# Fitting a minibinder to a loop-rich sulfurtransferase surface

A surface built largely from loops poses an awkward chemical problem. Hydrophobic side chains lie among charged groups and exposed backbone, so a binder must cover the greasy parts while compensating any polar group it takes out of water. The target here presented such a surface: the probable 3-mercaptopyruvate sulfurtransferase Tum1 of Schizosaccharomyces pombe.

Target sequence: MFSVGKKISFILPIKGVLQKLKDNAQKTVLLDATWYLPTDTKNGKKEYLESRLPGAQYFDIDEAKDHKNPLPHMLPPADEFASYVGKLGIDRNTNVIIYDRKGFFSSPRVFWTFKVFGHEHVFLFPNAFNAWKTEGLELETGEPRTPKPVVYEGAKLNKDLVASFDDIVKVIESPDAAGVHIVDARAHERFLGNVPESRPGLASGHIPTSINIPFTETTAAGITAPKPEEDLEKVFSSHGLTDKSVPIITSCGSGVTASVLFAALKECGFKDVRVYDESWSGYGKRANEDSSLLATGP

Starting minibinder, 80 residues: DKYVRIRISGVDPELLRKFAEQVQRIAEKYGVKVEIYVDGDTIEITLRGLSEETAEWLILELRFLAYELGIKVEVEFRKE

This is the structural model for those sequences.
């Protein structure tokens, strides 16, 4: 019996990370994508400035966004993405390895962002700080290294990785004909509609036809790493996601944890996965004004 | 003994009650016990009977709940 394995996963163990960092044929940049909820006392930028993996640059989810959109964390325009990552020393041929201090929380959002703009040489490094320490490697402290800016060419939004509100409406209006699974990464009580949303004007509940897979079901050791692929497949199949060819749209509150599901689904070989970038922040307002857009309960 | 503790102050009482109700539902999901203590204008919720792994997941869900409700919380995990 053959076991089906990937030659190289986009989720790298420390040995794969170190191999890419030593490879002189292709430039590699480590990105610290640490992001904490506004209710957390920690600050990712402050932690990055104190210590980081050697040579890591900071990717700020709250700076690399559409500043003209009032919704949180919306994708930036392609030219602004290109300018932002170019200032970090990243061009289209650069290997980008993304970590966050929680392990597997905010780094998938940055991973998805790179994929959306056509950057194929992008990887995730879960549990980075623990893995680094276990290998006996030291962190970098003091002044962060200043990268030499480069031109990033050819950033173009890939519509196959992003879902719009109109895409959601098409699914809920004709669920059998659409053949798309909408998967909600939010906590179960928010999905059910049992808690009020913190932002004014948002309905409590979920997108009709959607299923709930709280993103923590896909992680191990809290949120330090994704579950192994075999266990991820069990999680998804227990929710009826077995056909890898069926399109999936992931959603959450603002697009961060939906990207955790995106990465987990792609690791399991699901072929057509999109993130609904607006997520509940945009949808919930419309659903508050139009009850046909809202479901509650199981 | 291990516990997660949440401290909240300066929050609208109706919103605080909703938060506490959902903390209980989350605690049931993880099979942990909930204790609530009020000290002046500060409310303290303690969750006990959990592993470190469960604590990390629980803390994350609690912080997302607090974020969605617009509540600032202090969350800590301790071993006794």
């Amino acid at each position: 019996m053959f076991s089906v394995g990937k030659k190289i996963s986009f989720i790298l163990p420390i040995k794969g990370v170190l191999q890419k960092l030593k490879d002189n044929a292709q430039k590699t940049v480590l990105l610290d994508a640490t992001w904490y909820l506004p209710t957390d006392t920690k600050n990712g930028k402050k932690e990055y400035l104190e210590s980081r993996l050697p040579g890591a640059q900071y990717f700020d989810i709250d700076e690399a966004k559409d500043h003209k959109n009032p919704l949180p964390h919306m994708l930036p325009p392609a030219d602004e993405f290109a300018s932002y990552v170019g200032k970090l020393g990243i061009d289209r041929n650069t290997n980008v390895i993304i970590y966050d201090r929680k392990g597997f929380f905010s780094s998938p959002r940055v991973f998805w962002t790179f994929k959306v703009f056509g950057h194929e040489h992008v990887f995730l490094f879960p549990n980075a700080f623990n893995a680094w320490k276990t290998e006996g490697l030291e962190l970098e402290t003091g002044e962060p290294r200043t990268p030499k800016p480069v031109v990033y060419e050819g950033a173009k939004l890939n519509k196959d990785l992003v879902a719009s509100f109109d895409d959601i409406v098409k699914v809920i209006e004709s669920p059998d004909a659409a053949g798309v699974h909408i998967v909600d990464a939010r906590a179960h009580e928010r999905f059910l509609g049992n808690v009020p949303e913190s932002r004014p004007g948002l309905a409590s509940g979920h997108i009709p036809t959607s299923i709930n897979i709280p993103f923590t079901e896909t992680t191990a050791a809290g949120i330090t790493a994704p579950k192994p692929e075999e266990d991820l497949e069990k999680v998804f199949s227990s929710h009826g996601l077995t056909d890898k060819s069926v399109p999936i749209i992931t959603s959450c509150g603002s697009g961060v944890t939906a990207s955790v599901l995106f990465a987990a689904l792609k690791e399991c070989g699901f072929k057509d996965v999109r993130v609904y970038d607006e997520s509940w922040s945009g949808y919930g307002k419309r659903a508050n004004e139009d009850s046909s857009l809202l479901a509650t309960g199981p | 003994d291990k516990y997660v503790r949440i401290r909240i102050s300066g929050v609208d009482p109706e919103l605080l009650r909703k938060f506490a109700e959902q903390v209980q539902r989350i605690a049931e999901k993880y099979g942990v016990k909930v204790e609530i203590y009020v000290d002046g204008d500060t409310i303290e919720i303690t969750l006990r009977g959990l592993s470190e792994e469960t604590a990390e997941w629980l803390i994350l869900e609690l912080r997302f709940l607090a974020y969605e409700l617009g509540i600032k919380v202090e969350v800590e995990f301790r071993k006794e």

All structures and changes in binding described here were computed, and none was measured. Each step was made from the best design so far and compared with it. Residues belong to the binder unless identified as the target's.

## Step 1: Q22E+E53D+W57F

Modeling suggested that, upon Q22E+E53D+W57F, the binder fared as poorly as the starting design. The substitutions added an acid to helix 1, and shortened an acid and shrank an aromatic ring on helix 2. Neither design could be placed reliably on the target, and the start was kept.

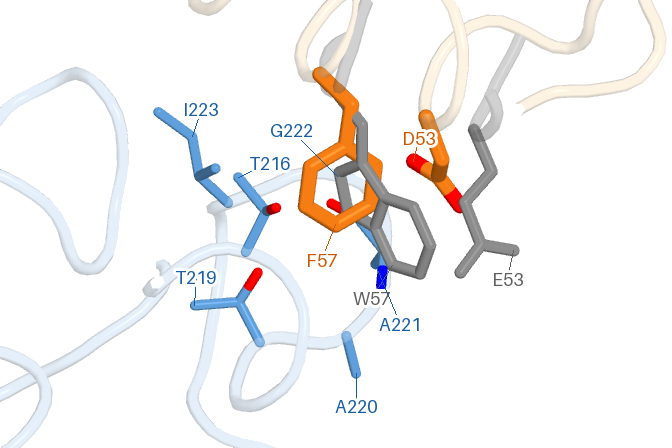
W57F and E53D near target T216, A221 and I223, with old side chains in gray, new ones in orange and target residues in blue. Each close-up shows one of several predicted models, with close polar atoms joined by dashes; the text follows the consensus of the predictions, so the two can differ.

## Step 2: E56T+L65M+Y67H+V73T

The binder with E56T+L65M+Y67H+V73T was predicted to match the poor starting design. Three substitutions altered charge or shape along helix 2, and V73T put a hydroxyl on strand 4. No dependable binding geometry emerged, and all were dropped.

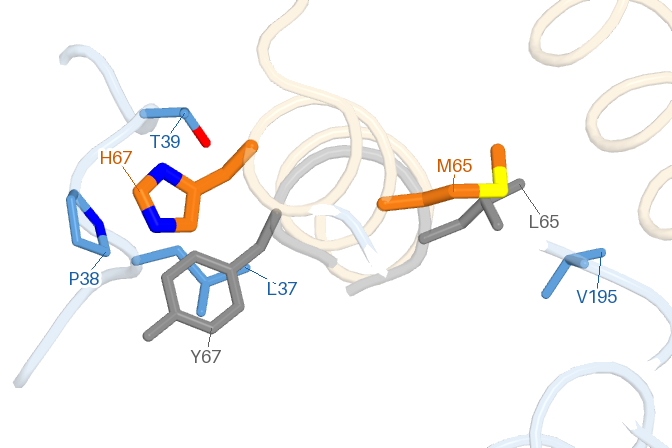
Y67H and L65M beside target L37, P38, T39 and V195.

## Step 3: E21R+Q22L+E53D

For E21R+Q22L+E53D, the computed consequence for complex formation was no difference from the start. Reversing a charge and adding a leucine on helix 1, with the shorter acid on helix 2, left the binder's placement unresolved. The start remained the best design so far.

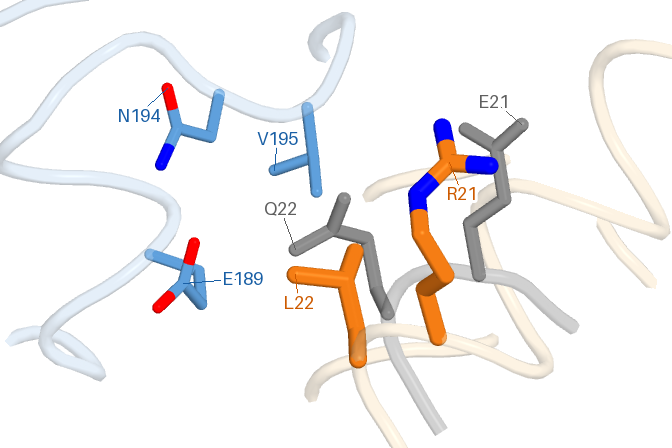
Q22L and E21R with target E189, N194 and V195.

## Step 4: Q22E+E53D+L60W

Variant Q22E+E53D+L60W behaved in the model as poorly as the start and was set aside. Tryptophan offered a broad ring in the middle of helix 2, but in this combination it did not establish a trustworthy interface.

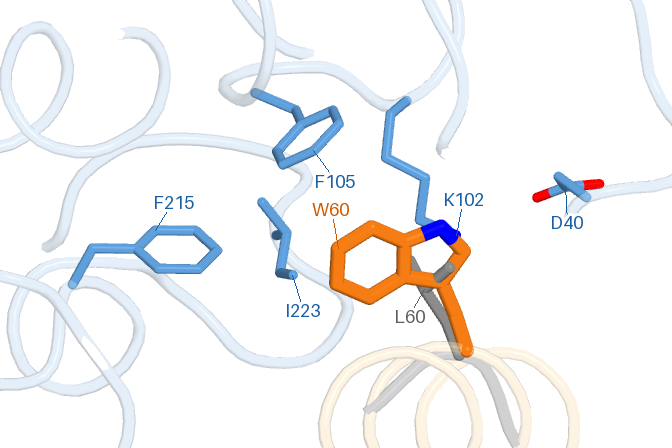
L60W near target K102, F105, F215 and I223, with the old binder overlaid on the new pose.

## Step 5: Q22E+E53D+L60F+F64W

The Q22E+E53D+L60F+F64W variant's predicted binding surpassed that of the start, and all four substitutions were carried forward. Positions 60 and 64 lie about a turn apart, so the new rings shared a face of helix 2.

Q22E+E53D had appeared in steps 1 and 4 without benefit, which made the aromatic pair the likelier cause, although no substitution was isolated. The docking was still too uncertain for contacts to explain the gain.

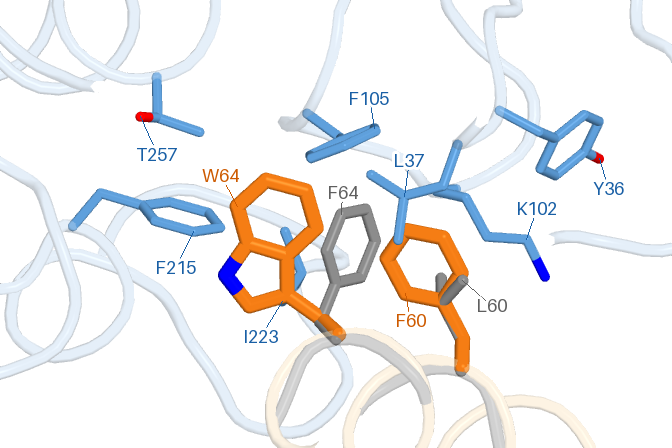
F64W and L60F among target Y36, L37, F105, F215 and I223, with the old binder overlaid on the new pose.

## Step 6: K18R+Y30V

Modeling suggested that, upon K18R+Y30V, the binder lost affinity, and the pair was discarded. Both lay on helix 1. Arginine preserved the positive charge, while valine removed a ring and is generally less comfortable in a helix. Without a reliable complex, the cause remained open.

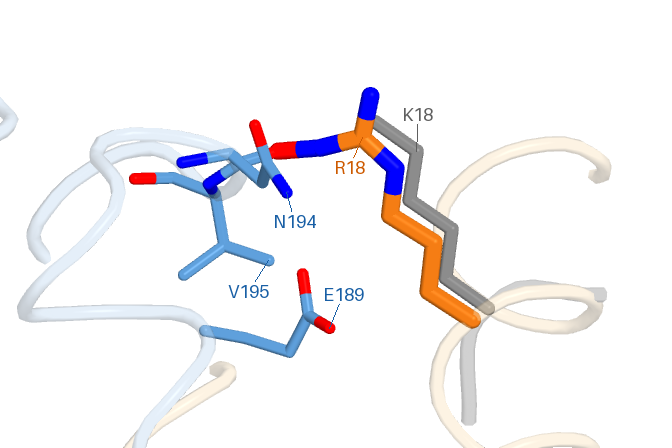
K18R near target E189, N194 and V195, with the old binder overlaid on the new pose.

## Step 7: D39E+V75I

The binder with D39E+V75I was predicted to roughly match the best design so far and was not adopted. Each substitution added one carbon, on strands 2 and 4 respectively. Neither new side chain touched the target consistently, which fitted the neutral result.

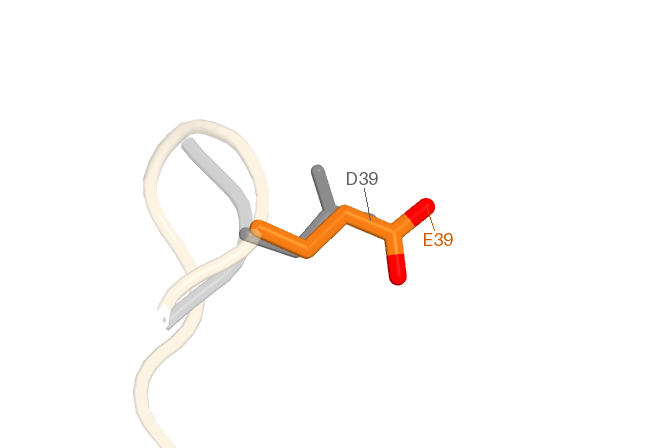
D39E, with no target residue close enough to be drawn.

## Step 8: E61Y+Y67W

For E61Y+Y67W, the computed effect on complex formation was a large gain, and both were carried forward. Helix 2 now had a defined place on the target. Y61 lay against target T216 and I223. W67 contacted target L37, P38, T39, S198 and R199, with a backbone hydrogen bond to target S198.

Tyrosine plausibly suited the threonine and isoleucine surface better than glutamate, whose charge is costly to bury. This step alone could not divide the credit between the substitutions.

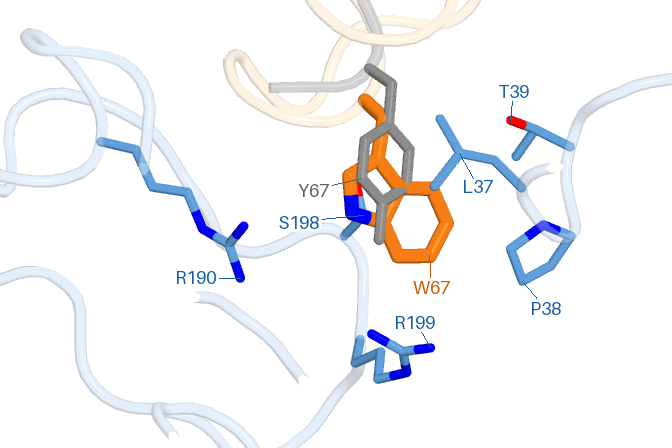
Y67W with target L37, P38, T39, R190, S198 and R199.

## Step 9: E22M+Q24I+Y61E

The E22M+Q24I+Y61E variant's predicted binding fell far below that of the best design so far, and it was rejected. E22 and Q24 on helix 1 had made no lasting target contact, whereas Y61 had rested on target T216 and I223. The variant no longer docked convincingly. Losing the tyrosine was the likeliest reason, though the helix 1 changes could have contributed.

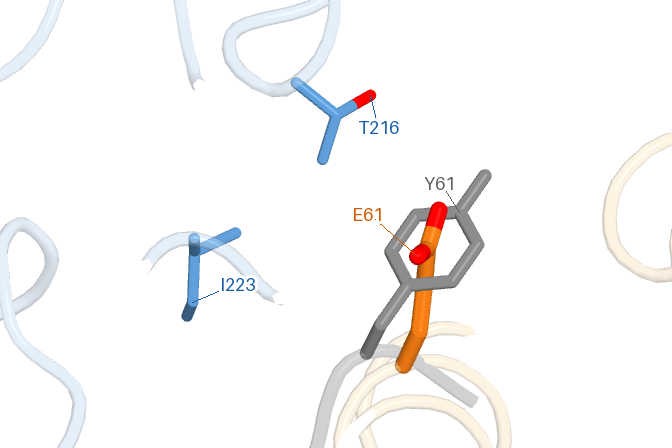
Y61E beside target T216 and I223.

## Step 10: W67Y+L69M

Variant W67Y+L69M behaved in the model as an improved binder and became the best design so far. The restored Y67 kept the contacts with target L37, P38 and T39 but gave up those with target S198 and R199. M69, also on helix 2, lay against target E189 as leucine had, and L15 on helix 1 now reached that glutamate too.

Either substitution could have driven the gain. Tryptophan at 67 was evidently dispensable, which strengthened the case for Y61 in step 8.

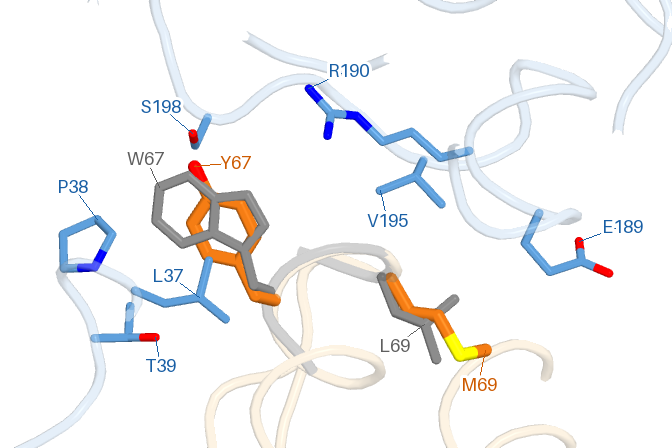
W67Y and L69M with target L37, P38, T39, E189 and S198.

## Step 11: K2V+D12N+D53Y

The K2V+D12N+D53Y variant's computed binding paralleled that of the best design so far, so it was not kept. On helix 2, D53 had only grazed target N130. Y53 hydrogen-bonded to target N127 and lay against target N127, N130 and T224, while E68 gained contact with target R190. In the loops, position 2 still had no regular partner and position 12 still brushed target N194. The contacts did not explain why a larger interface brought no benefit.

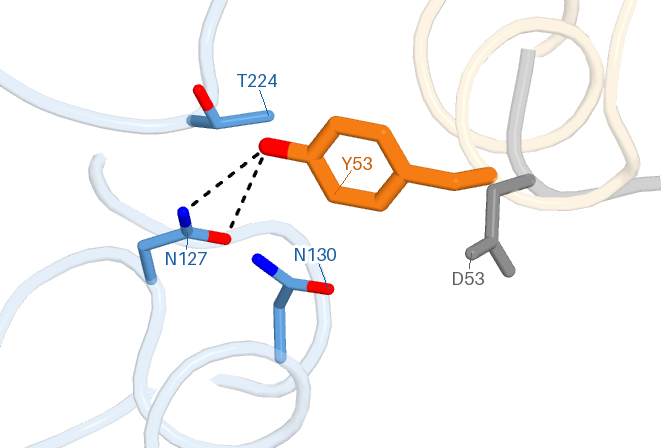
D53Y near target N127, N130 and T224.

## Step 12: D12N+T46V

Modeling suggested that, upon D12N+T46V, the binder retained about the same affinity, and neither was adopted. Position 12 skimmed target N194 whether charged or neutral, and position 46 on strand 3 stayed outside the interface. E68 again met target R190, so that contact did not require Y53.

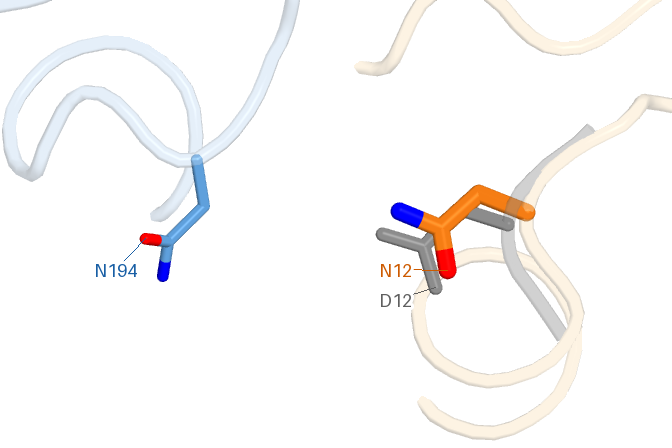
D12N beside target N194.

## Step 13: F60A+G70V

The binder with F60A+G70V was predicted to underperform the best design so far and was dropped. F60 had nestled among target Y36, K102, F105 and I223, of which alanine reached only I223. In the loop after helix 2, valine made fuller contact with target V195 than glycine had.

The loss probably came from vacating a pocket whose rings and aliphatic chains suited phenylalanine. However, replacing a loop glycine can also strain the backbone, and these effects were not separated.

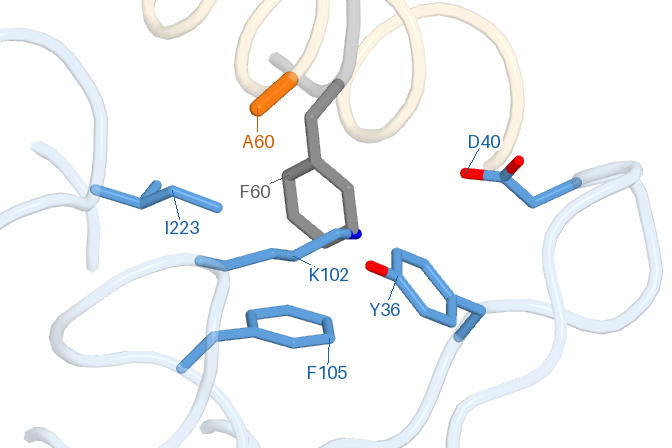
F60A among target Y36, D40, K102, F105 and I223.

## Step 14: Q24I+Y61E+M69L

For Q24I+Y61E+M69L, the predicted consequence was a large loss of binding, and the set was rejected. Y61 had contacted target T216 and M69 target E189, while Q24 had no regular partner. Afterwards the binder's placement became uncertain. This echoed step 9 and again implicated Y61E, although both variants also carried Q24I.

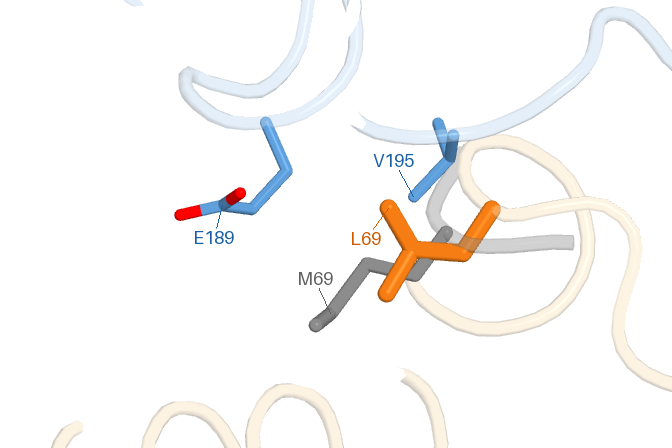
M69L with target E189 and V195.

## Step 15: T42K+D53Y

Variant T42K+D53Y behaved in the model as a slightly improved binder, and both substitutions were carried forward. Y53 replaced aspartate's glancing contact with packing against target N127 and N130 and a hydrogen bond to the former. E68 also picked up target R190. Position 42 on strand 3 remained away from the interface.

Tyrosine's reach and hydroxyl plausibly suited these target amides. Still, D53Y had brought no net gain with other partners in step 11, so an indirect contribution from T42K could not be excluded.

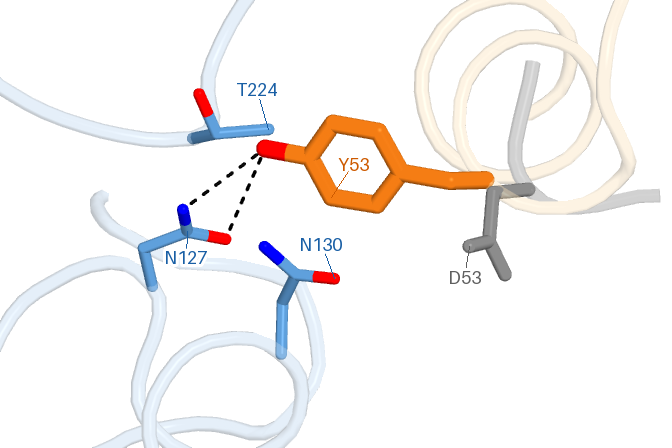
D53Y with target N127, N130 and T224.

## Step 16: W64V

The W64V variant's predicted binding fell far short of the best design so far, and tryptophan was kept. W64 had spanned target L37, F105, A187, F215 and T216. Valine retained target L37 and F105 and touched target I223, but lost the rest.

Contacts shifted elsewhere too. L15 left target V195, K18 left target E189, and Y53 lost its hydrogen bond to target N127. New contacts from I26 and K29 to target A221, and a hydrogen bond from W57 to the backbone of target G222, did not compensate. This single substitution suggested that the large indole both filled a hydrophobic pocket and set how the binder sat.

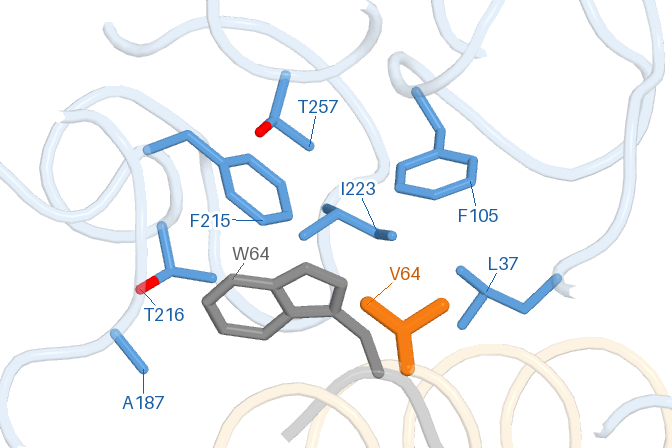
W64V among target L37, F105, A187, F215, T216 and I223.

## Step 17: Y61N

Modeling suggested that, upon Y61N, the binder lost much of its affinity, so tyrosine stayed. Y61 had lain against target T216 and G222, and with asparagine no reliable complex was found. This isolated position 61. Because asparagine is neutral, charge alone was unlikely to explain the glutamate results. More probably, both side chains lacked the ring needed to cover this patch.

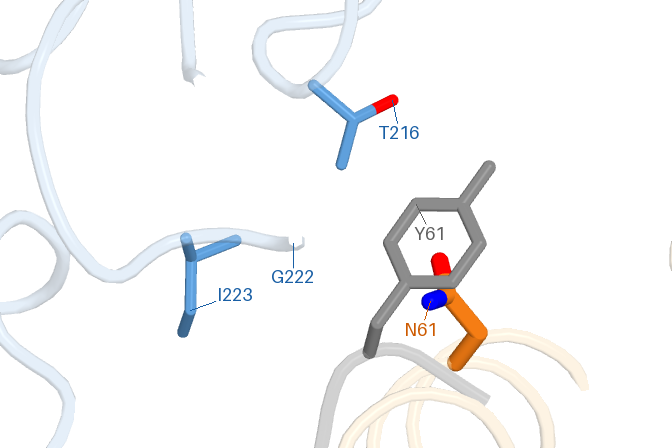
Y61N beside target T216, G222 and I223.

## The final design

The best design overall came from step 15: DKYVRIRISGVDPELLRKFAEEVQRIAEKYGVKVEIYVDGDKIEITLRGLSEYTAEWLIFYLRWLAYEMGIKVEVEFRKE

It differed from the start by Q22E+T42K+E53Y+L60F+E61Y+F64W+L69M. Its predicted binding was far better, and its interface was modeled with confidence.

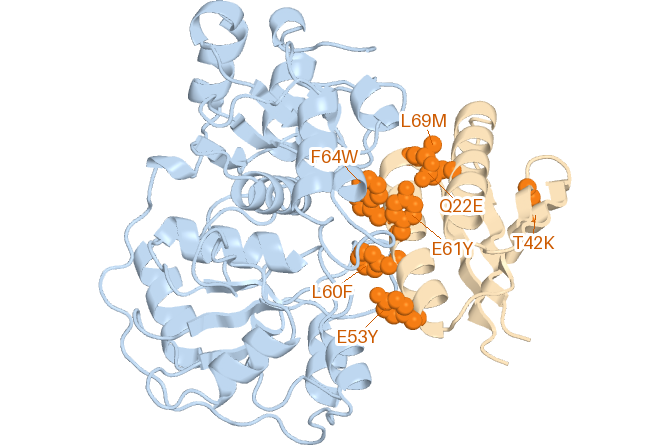
The whole final complex, with the target in pale blue, the binder in pale orange and side chains that differ from the start as orange spheres.

## What this target wants from a binder

The predictions favored an aromatic face on helix 2. The firmest evidence supported tryptophan at 64, in the pocket around target L37, F105 and F215, and tyrosine at 61, against target T216 and G222. Phenylalanine at 60, beside target Y36, F105 and I223, had support only from combined substitutions. Tyrosine sufficed at 67 against target L37, P38 and T39, while W57 covered target A221, G222 and T224.

Around this core, the favored design matched polar groups. K18 formed a salt bridge with target E189, and E68 formed one with target R190 while hydrogen-bonding to the backbone of target A187. Y30 hydrogen-bonded to the backbone of target A221, and Y53 to target N127. L15 lay against target E189 and V195, and R63 against target D40. None of these positions was tested alone.

The predictions argued most strongly against a small side chain at 64 or a polar, nonaromatic one at 61, and more tentatively against removing the rings at 60 and 30. They favored keeping the central rings in place, since extra contacts at the rim did not make up for their loss.